Mutations in a nanobody designed against Carnobacterium guanylate kinase

The nanobody covered a surface of Carnobacterium guanylate kinase formed by helices, a short stretch of strand and adjoining loops, where hydrophobic side chains lay among acidic ones. All structures were computed, and every statement about binding rests on a prediction for the interface, not on a measurement.

Target sequence: MGIEQNKVILVLVGVSGSGKTTLANALEKTGIPKLVTTTTRPKREGEVEGLDYYFREMTEMSNIAFIENSLYNHYLYGLTVDTVEKGLDFHDVMSVVLDKNGAAALKEVNPFYTKIIYLHISEDEIQKRMEKRGDSLESIQQRLAFARETNEFEAPVETDLTLPVQDVEKSVECILSFIKNGLQ

Starting nanobody: EVQLVESGGGLVQAGGSLRLFCAASGFIVSLNSMSWLRQAPGKRREWVALITSKGRTIYADSVKDRFTISRDNAKNTVSLQMNSLKPEDTAIYFCARGLPFRRRDDRDNSKYWGQGTQVTVSS

Predicted complex (target, then binder):
């Protein structure tokens, strides 16, 4: 492999509650912008176009070029070609939170710049976190069942780096070291 | 060795149709995402169409409903059917593995792109 030293898209993957969004926000504070995903869900109060999502109408669906998308509660969610293209035009390093299917789709389309970072946490540990947070027993059991059904406790096959769920600043340091060492 | 060879370009009147072909060697088209890009004189190379390994197709807004990307797994080729051509479609068209994003300084172009085929649409 030749040296592709200037561009990387960090794809953060892990079970719900593993801290993916917290890590993405921490990476952003170091100068690694987040790629903003697109949804056809209506914008909610407090959400900001271009920060939380790009909000589009369902009637525009045929004009939205998703690299991957999921239909959830009758709305589309996904990462668009335009967003990735513009991100790579303006930045050398960026991050995005995707599920396993989205990560695989982006890696298939863009294998040379896409690095999948899996945040590993045991089922027992995630349950403890949800209990400490005050989640109801019903909600916890539903989330754990979903995570088991979707194999979210195991890294995707094409994972480039597995990190334990840990102090966010340590995870940032590991990722920055990973980028600096040039997995080209 | 990976090679991509585009063909099928030419001069066509506005409103006409043209079909481009991309012959691939050194890899299996059906196991990869494949794309078409174009570059008009004095402009940046822009993405036009993508077909994923699973057969899903995605198009840039400017060509949607006019262009169709497809592949022929037996011949290991990708094609682009271009209908309702406009003078603005005049460009060199390139076939690529994956979706090489617009980068003005990509020095490894030859690994991912063919040499291109000229399409000229006259009014």
């Amino acid at each position: 492999m030749g040296i592709e030293q200037n561009k990387v898209i960090l794809v953060l993957v892990g079970v719900s509650g593993s801290g993916k969004t917290t890590l993405a926000n921490a990476l952003e504070k170091t100068g690694i912008p987040k790629l903003v995903t697109t949804t056809t869900r209506p914008k909610r109060e407090g959400e900001v176009e271009g920060l939380d999502y790009y909000f589009r109408e369902m009637t525009e669906m045929s004009n939205i070029a998703f690299i991957e998308n999921s239909l959830y509660n009758h709305y589309l969610y996904g990462l668009t070609v335009d967003t990735v293209e513009k991100g790579l035009d303006f930045h050398d390093v960026m991050s995005v939170v995707l599920d396993k299917n989205g990560a695989a789709a982006l890696k298939e389309v863009n294998p040379f710049y896409t690095k999948i970072i899996y945040l590993h946490i045991s089922e027992d540990e995630i349950q403890k976190r949800m209990e400490k947070r005050g989640d109801s027993l019903e909600s916890i059991q539903q989330r754990l069942a979903f995570a088991r059904e979707t194999n979210e406790f195991e890294a995707p096959v094409e994972t480039d780096l597995t990190l334990p769920v840990q102090d966010v600043e340590k995870s940032v340091e590991c990722i920055l070291s990973f980028i600096k060492n040039g997995l080209q | 060795e990976v090679q991509l060879v585009e063909s099928g370009g030419g001069l066509v009147q506005a409103g006409g149709s043209l079909r481009l072909f991309c012959a691939a060697s050194g890899f299996i088209v059906s196991l990869n995402s494949m794309s078409w890009l174009r570059q008009a004189p004095g402009k940046r190379r822009e993405w036009v169409a993508l077909i994923t390994s699973k057969g899903r197709t995605i198009y840039a807004d400017s060509v949607k409903d006019r262009f169709t990307i497809s592949r022929d797994n037996a011949k290991n080729t990708v094609s682009l059917q271009m209908n309702s051509l406009k003078p603005e479609d005049t460009a060199i068209y390139f076939c690529a593995r994956g979706l090489p994003f617009r980068r003005r300084d990509d020095r490894d172009n030859s690994k991912y792109w063919g040499q291109g085929t000229q399409v000229t649409v006259s009014s």

Residues were numbered sequentially along each chain, not by an antibody scheme. In the starting model, binder W47, L50 and L99 lay over the patch formed by target A65, V81 and V109, while R102 in CDR3 paired with target E85 and D89. Each mutant was made from and compared with the current lead, initially this design.

The double mutation T52N and F101N sharply lowered predicted affinity. Binder T52 in CDR2 had only grazed target E108, whereas F101 in CDR3 had rested on target L88. The mutant could not be placed reliably. Loss of hydrophobic contact was a plausible cause, but the two mutations were not separated.

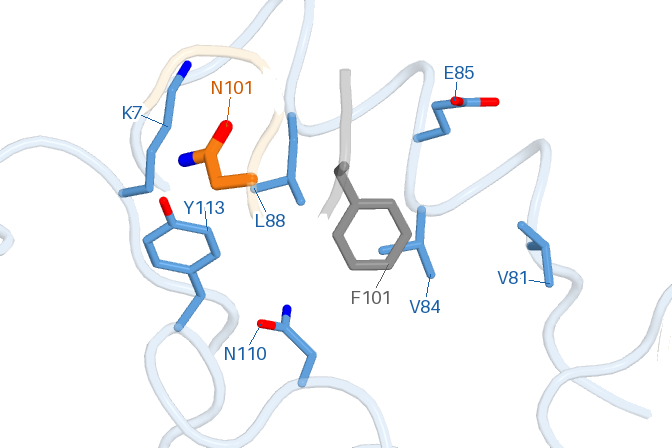
F101N, laid onto the earlier pose near target K7, L88 and Y113, with the old side chain gray, the new one orange and target residues blue. In every panel, a dashed line is a polar contact in that particular model; some don't hold up in repeat predictions, and the text doesn't count them.

Predicted affinity fell with S53K in CDR2. The serine had hydrogen-bonded to target E108, and the mutant gave no dependable pose. Although lysine complements glutamate in charge, it may have been too long to preserve that close arrangement.

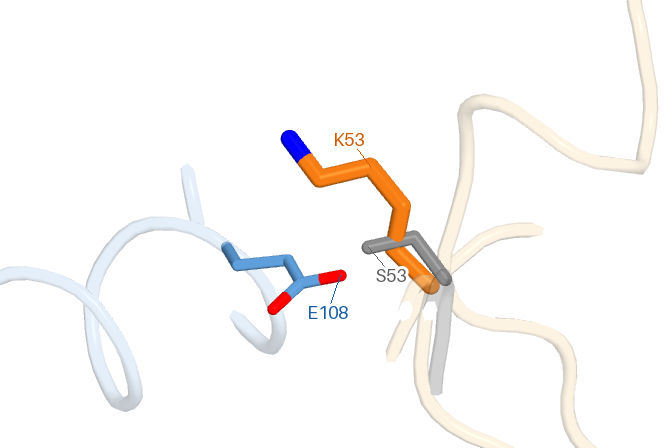
S53K, laid onto the earlier pose, beside target E108.

S33D in CDR1 caused a large fall in predicted affinity. The serine had sat against target V109, where a charged group would probably be costly to bury. No trustworthy pose was obtained to check this.

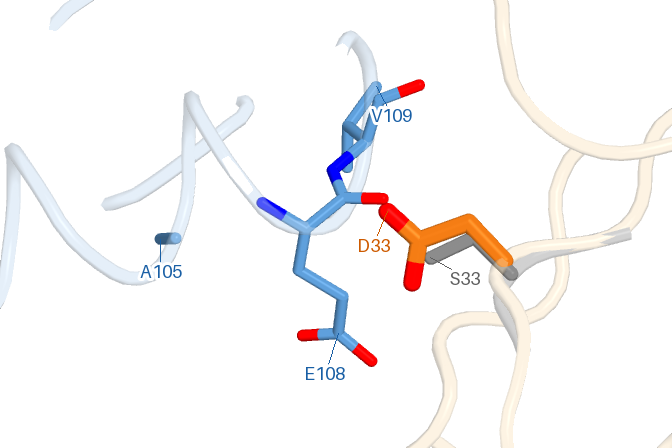
S33D, laid onto the earlier pose, with target A105, E108 and V109.

Combining F101L and R103S in CDR3 reduced predicted affinity and left the binding mode uncertain. Binder F101 had contacted target L88, and R103 had lain against target K7 despite their shared positive charge. Any relief of that repulsion was apparently outweighed.

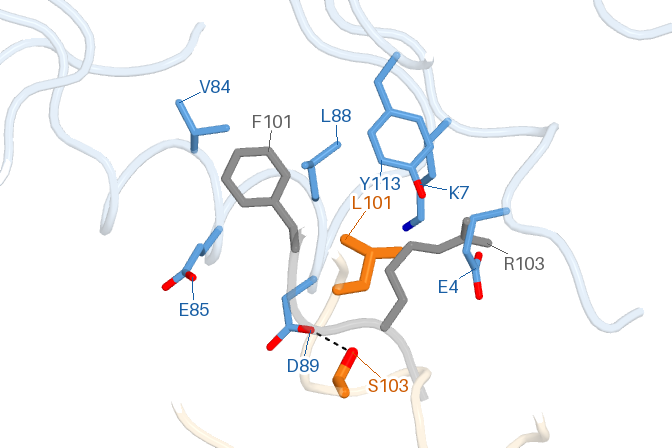
F101L and R103S with target K7, L88 and D89.

F101L alone left predicted affinity about the same. Leucine kept the contact with target L88 and reached target K7, while binder R103 exchanged its K7 packing for a backbone hydrogen bond to target D89. This implicated R103S in the preceding loss, at least in that pairing. The mutation was not retained.

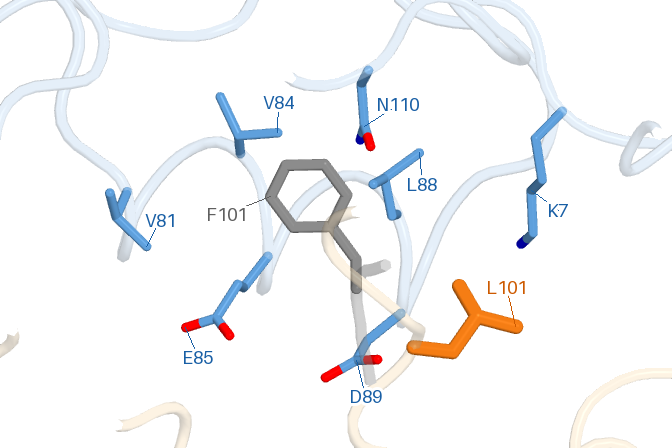
F101L with target K7, L88 and D89.

With N32D in CDR1, predicted affinity rose sharply. The asparagine had lacked a stable partner, but the aspartate lay against target F112. Binder T52 also gained contact with target V109, while I58 and R103 lost their packing on target A65 and K7, respectively. No new salt bridge accounted for the gain, which may have reflected a shift in how the binder sat. This mutant became the current lead.

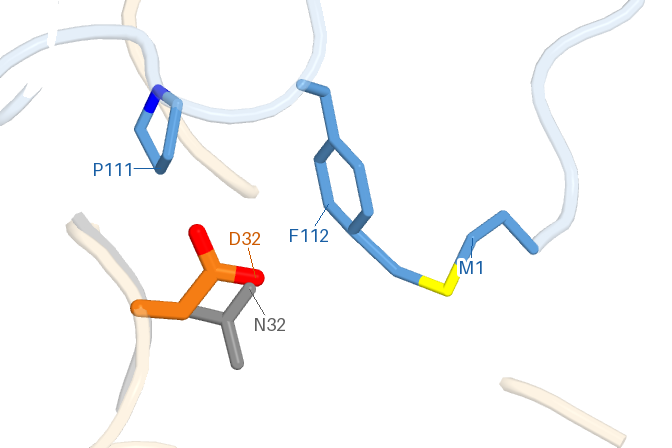
N32D with target M1, P111 and F112, the old binder laid onto the new pose.

Predicted affinity dropped steeply when D32L was paired with Y112R in CDR3. Leucine still touched target F112, and arginine formed a salt bridge with target E4, which the tyrosine had only brushed. However, binder T52 and R97 lost contact with target V109 and F112, respectively. Removing the aspartate may have undone its benefit, although neither mutation was tested alone.

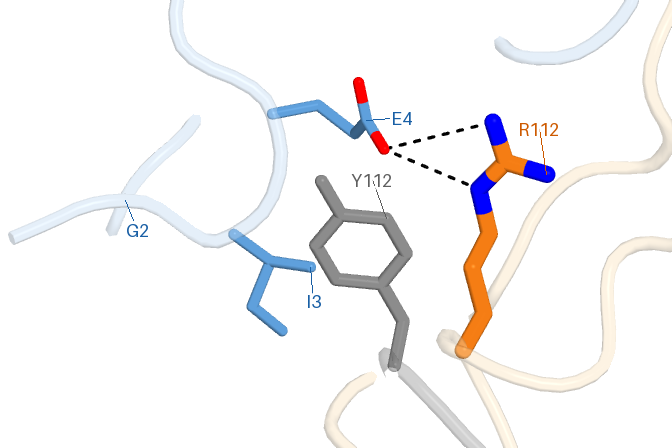
Y112R with target G2, I3 and E4.

T57I together with F101P raised predicted affinity. Position 57 in CDR2 made no lasting target contact before or after. Proline kept the phenylalanine's contacts with target K7, L88 and Y113, though not Q5. Binder R103 settled against target D89 and F90, and R56 traded a salt bridge with target E108 for a hydrogen bond to the target F66 backbone; binder D32 lost its packing on target F112. Proline may have stiffened CDR3 in a useful shape, but the credit could not be divided. Both mutations joined N32D in the current lead.

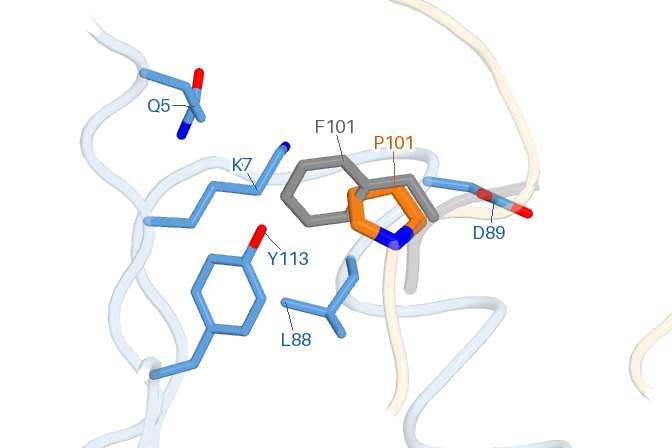
F101P with target Q5, K7, L88 and Y113.

Binder Y112F made little difference to predicted affinity and was not kept. The tyrosine had skimmed target Y113, and its replacement met the target's own F112, suggesting that the hydroxyl was dispensable.

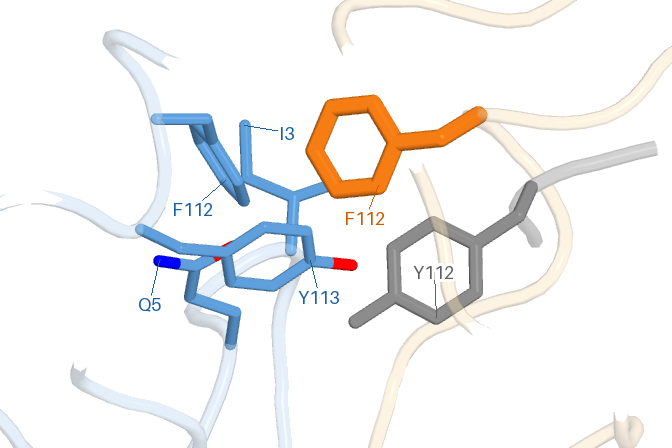
Binder Y112F with target I3, Q5, F112 and Y113.

A large fall in predicted affinity followed I58Y in CDR2 with N109R in CDR3. Isoleucine had touched the hydrophobic patch only lightly, whereas tyrosine pressed against target I67, V81 and V109 and hydrogen-bonded to the I67 backbone. The arginine lost the asparagine's faint contacts near the target's N-terminus. Binder K54 and R56 gained salt bridges, though R56 lost its bond to target F66. These mostly richer contacts did not explain the result.

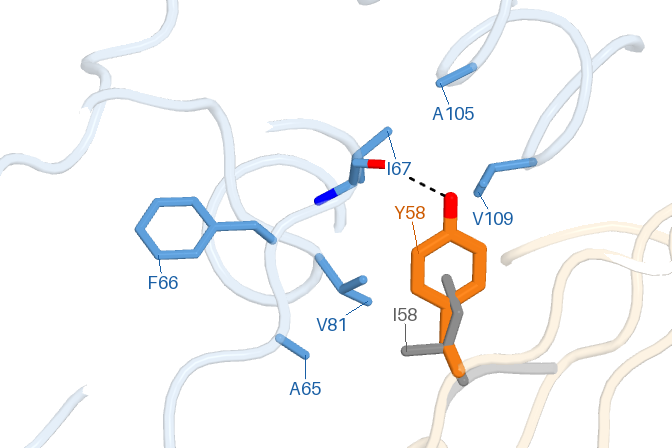
I58Y with target A65, I67, V81 and V109.

L99K and D108E, both in CDR3, greatly reduced predicted affinity, and no reliable pose emerged. Binder L99 had nestled among target V81, V84, E85, V109 and N110, while D108 had scarcely reached target I3 and E4. Placing a charge in the leucine's largely nonpolar site seemed the likelier cause.

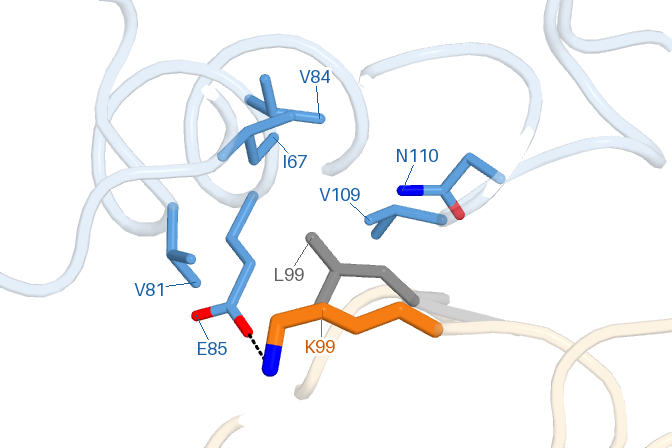
L99K with target V81, V84, E85 and V109.

The mutant carrying R102K and Y112F showed lower predicted affinity. Arginine had bridged target D82 and D89, whereas lysine formed its salt bridge with target E85, and binder R103 lost contact with target F90. The new phenylalanine lay against target I3 and Y113. Because Y112F alone had been neutral, R102K was probably responsible, perhaps because an amine cannot span acidic groups as a guanidinium can.

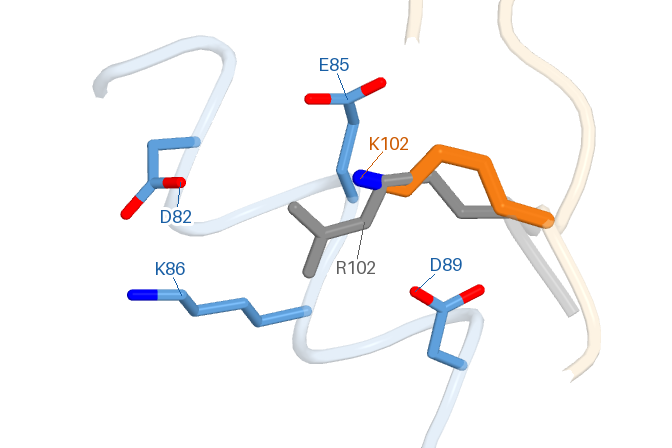
R102K with target D82, E85, K86 and D89.

Predicted affinity held steady with D108F, which was not carried forward. The aspartate had been marginally in touch with target I3 and E4, and phenylalanine found no consistent partner, as might be expected at the edge of an interface.

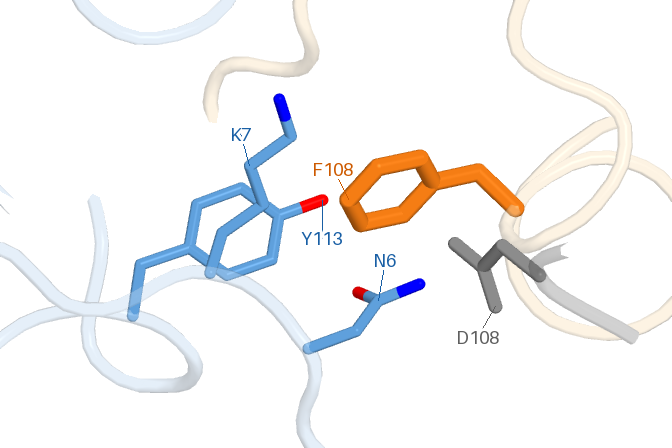
D108F with target N6, K7 and Y113, the old binder laid onto the new pose.

R56Y in CDR2 sent predicted affinity down sharply. Arginine had hydrogen-bonded to the backbone of target F66 and I67, but tyrosine made only glancing contact with these residues and target E108. The rigid ring presumably could not replace the arginine's flexible reach and multiple donors.

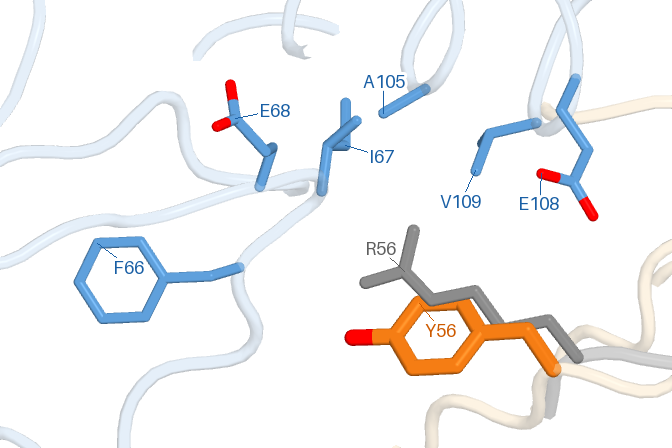
R56Y with target F66, I67 and E108.

Predicted affinity fell far with S33I. In the current lead, the serine hydrogen-bonded to the backbone of target V109. Isoleucine removed the hydroxyl and added branched bulk, either of which could explain why no convincing pose was found.

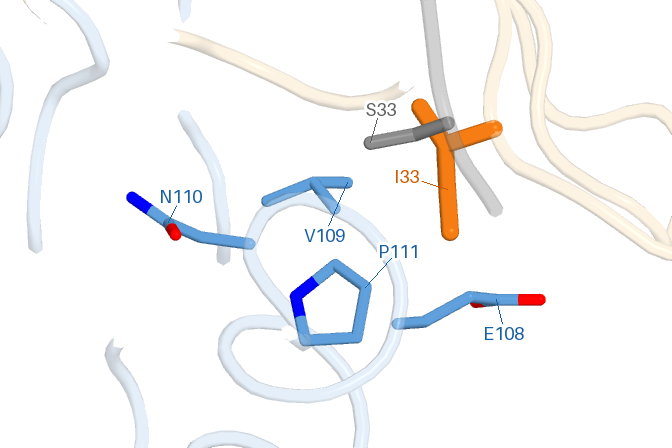
S33I with target E108, V109, N110 and P111.

Together, S33T and L99S produced a steep decline in predicted affinity and an unresolved pose. Threonine kept a hydroxyl but may have crowded target V109, while serine at binder position 99 was probably too small and polar to cover target V81, V84 and V109. Their separate effects remained unknown.

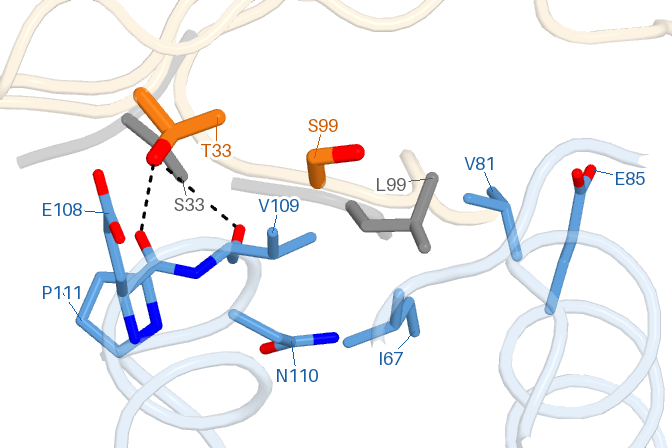
L99S and S33T with target V81, E85, V109 and N110.

L99Q with R102Q lowered predicted affinity substantially. Binder Q99 stayed against target V84 and E85 and hydrogen-bonded to the V81 backbone, but lost the leucine's packing on V81 and V109. Binder Q102 hydrogen-bonded to target E85 in place of the salt bridges to D82 and D89. The new polar contacts apparently did not repay the lost hydrophobic and ionic ones.

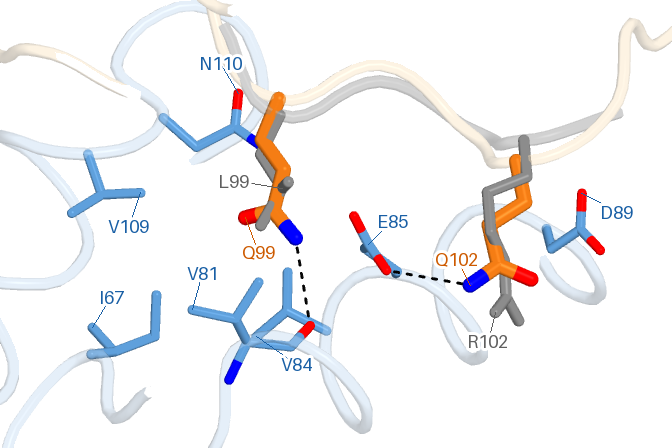
L99Q and R102Q with target V81, E85, D89 and V109.

S33W brought a large drop in predicted affinity, with no credible pose. The serine's bond to the target V109 backbone suggested a close approach with little room for an indole, consistent with the losses in every mutant that enlarged this residue.

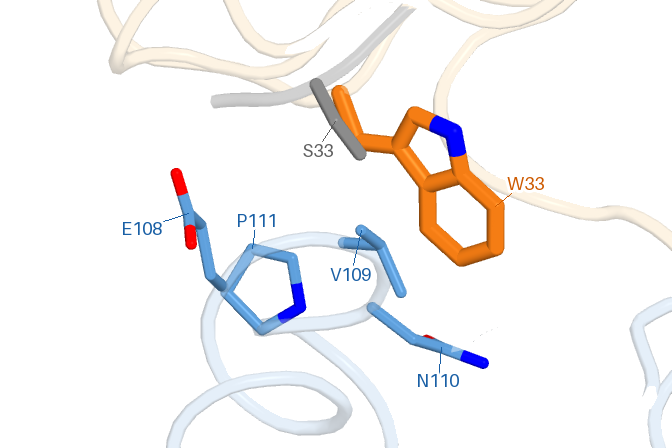
S33W with target E108, V109, N110 and P111.

The best design overall carried N32D, T57I and F101P. Its predicted affinity was far above that of the start, and its interface was modelled with moderate confidence.

Final nanobody: EVQLVESGGGLVQAGGSLRLFCAASGFIVSLDSMSWLRQAPGKRREWVALITSKGRIIYADSVKDRFTISRDNAKNTVSLQMNSLKPEDTAIYFCARGLPPRRRDDRDNSKYWGQGTQVTVSS

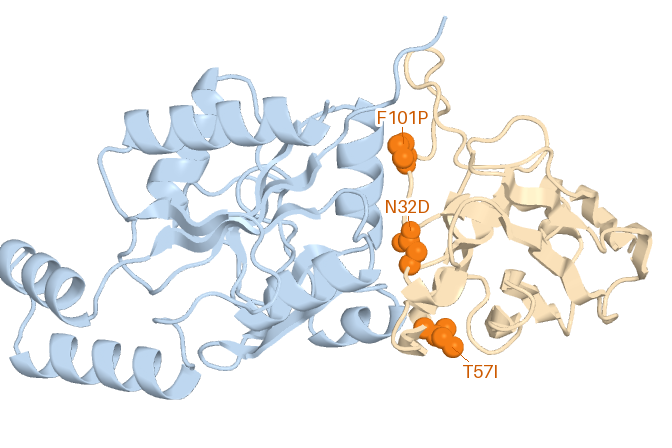
The final complex, with the target pale blue, the binder pale orange and the side chains changed by N32D, T57I and F101P as orange spheres.

Against this target, the predictions favored a hydrophobic center with specific polar contacts around it. Binder L99 covered target V81, V84 and V109, accompanied by W47 and L50, which were never varied. Around them, the favored binder residues were a small serine at 33 for the target V109 backbone, arginine at 56 for the target F66 and I67 backbone, and arginine at 102 for target D82 and D89. Aspartate was preferred at binder position 32, as were serine at 53, probably arginine at 103, and the pairing of I57 with P101.

Binder position 101 accepted several nonpolar side chains against target L88, and the peripheral positions 108 and 112 took phenylalanine without predicted benefit. The predictions argued against enlarging binder S33, replacing R56 or R102 and, on the evidence of double mutants, making L99 polar or charged. Additional modelled contacts did not by themselves mean higher predicted affinity.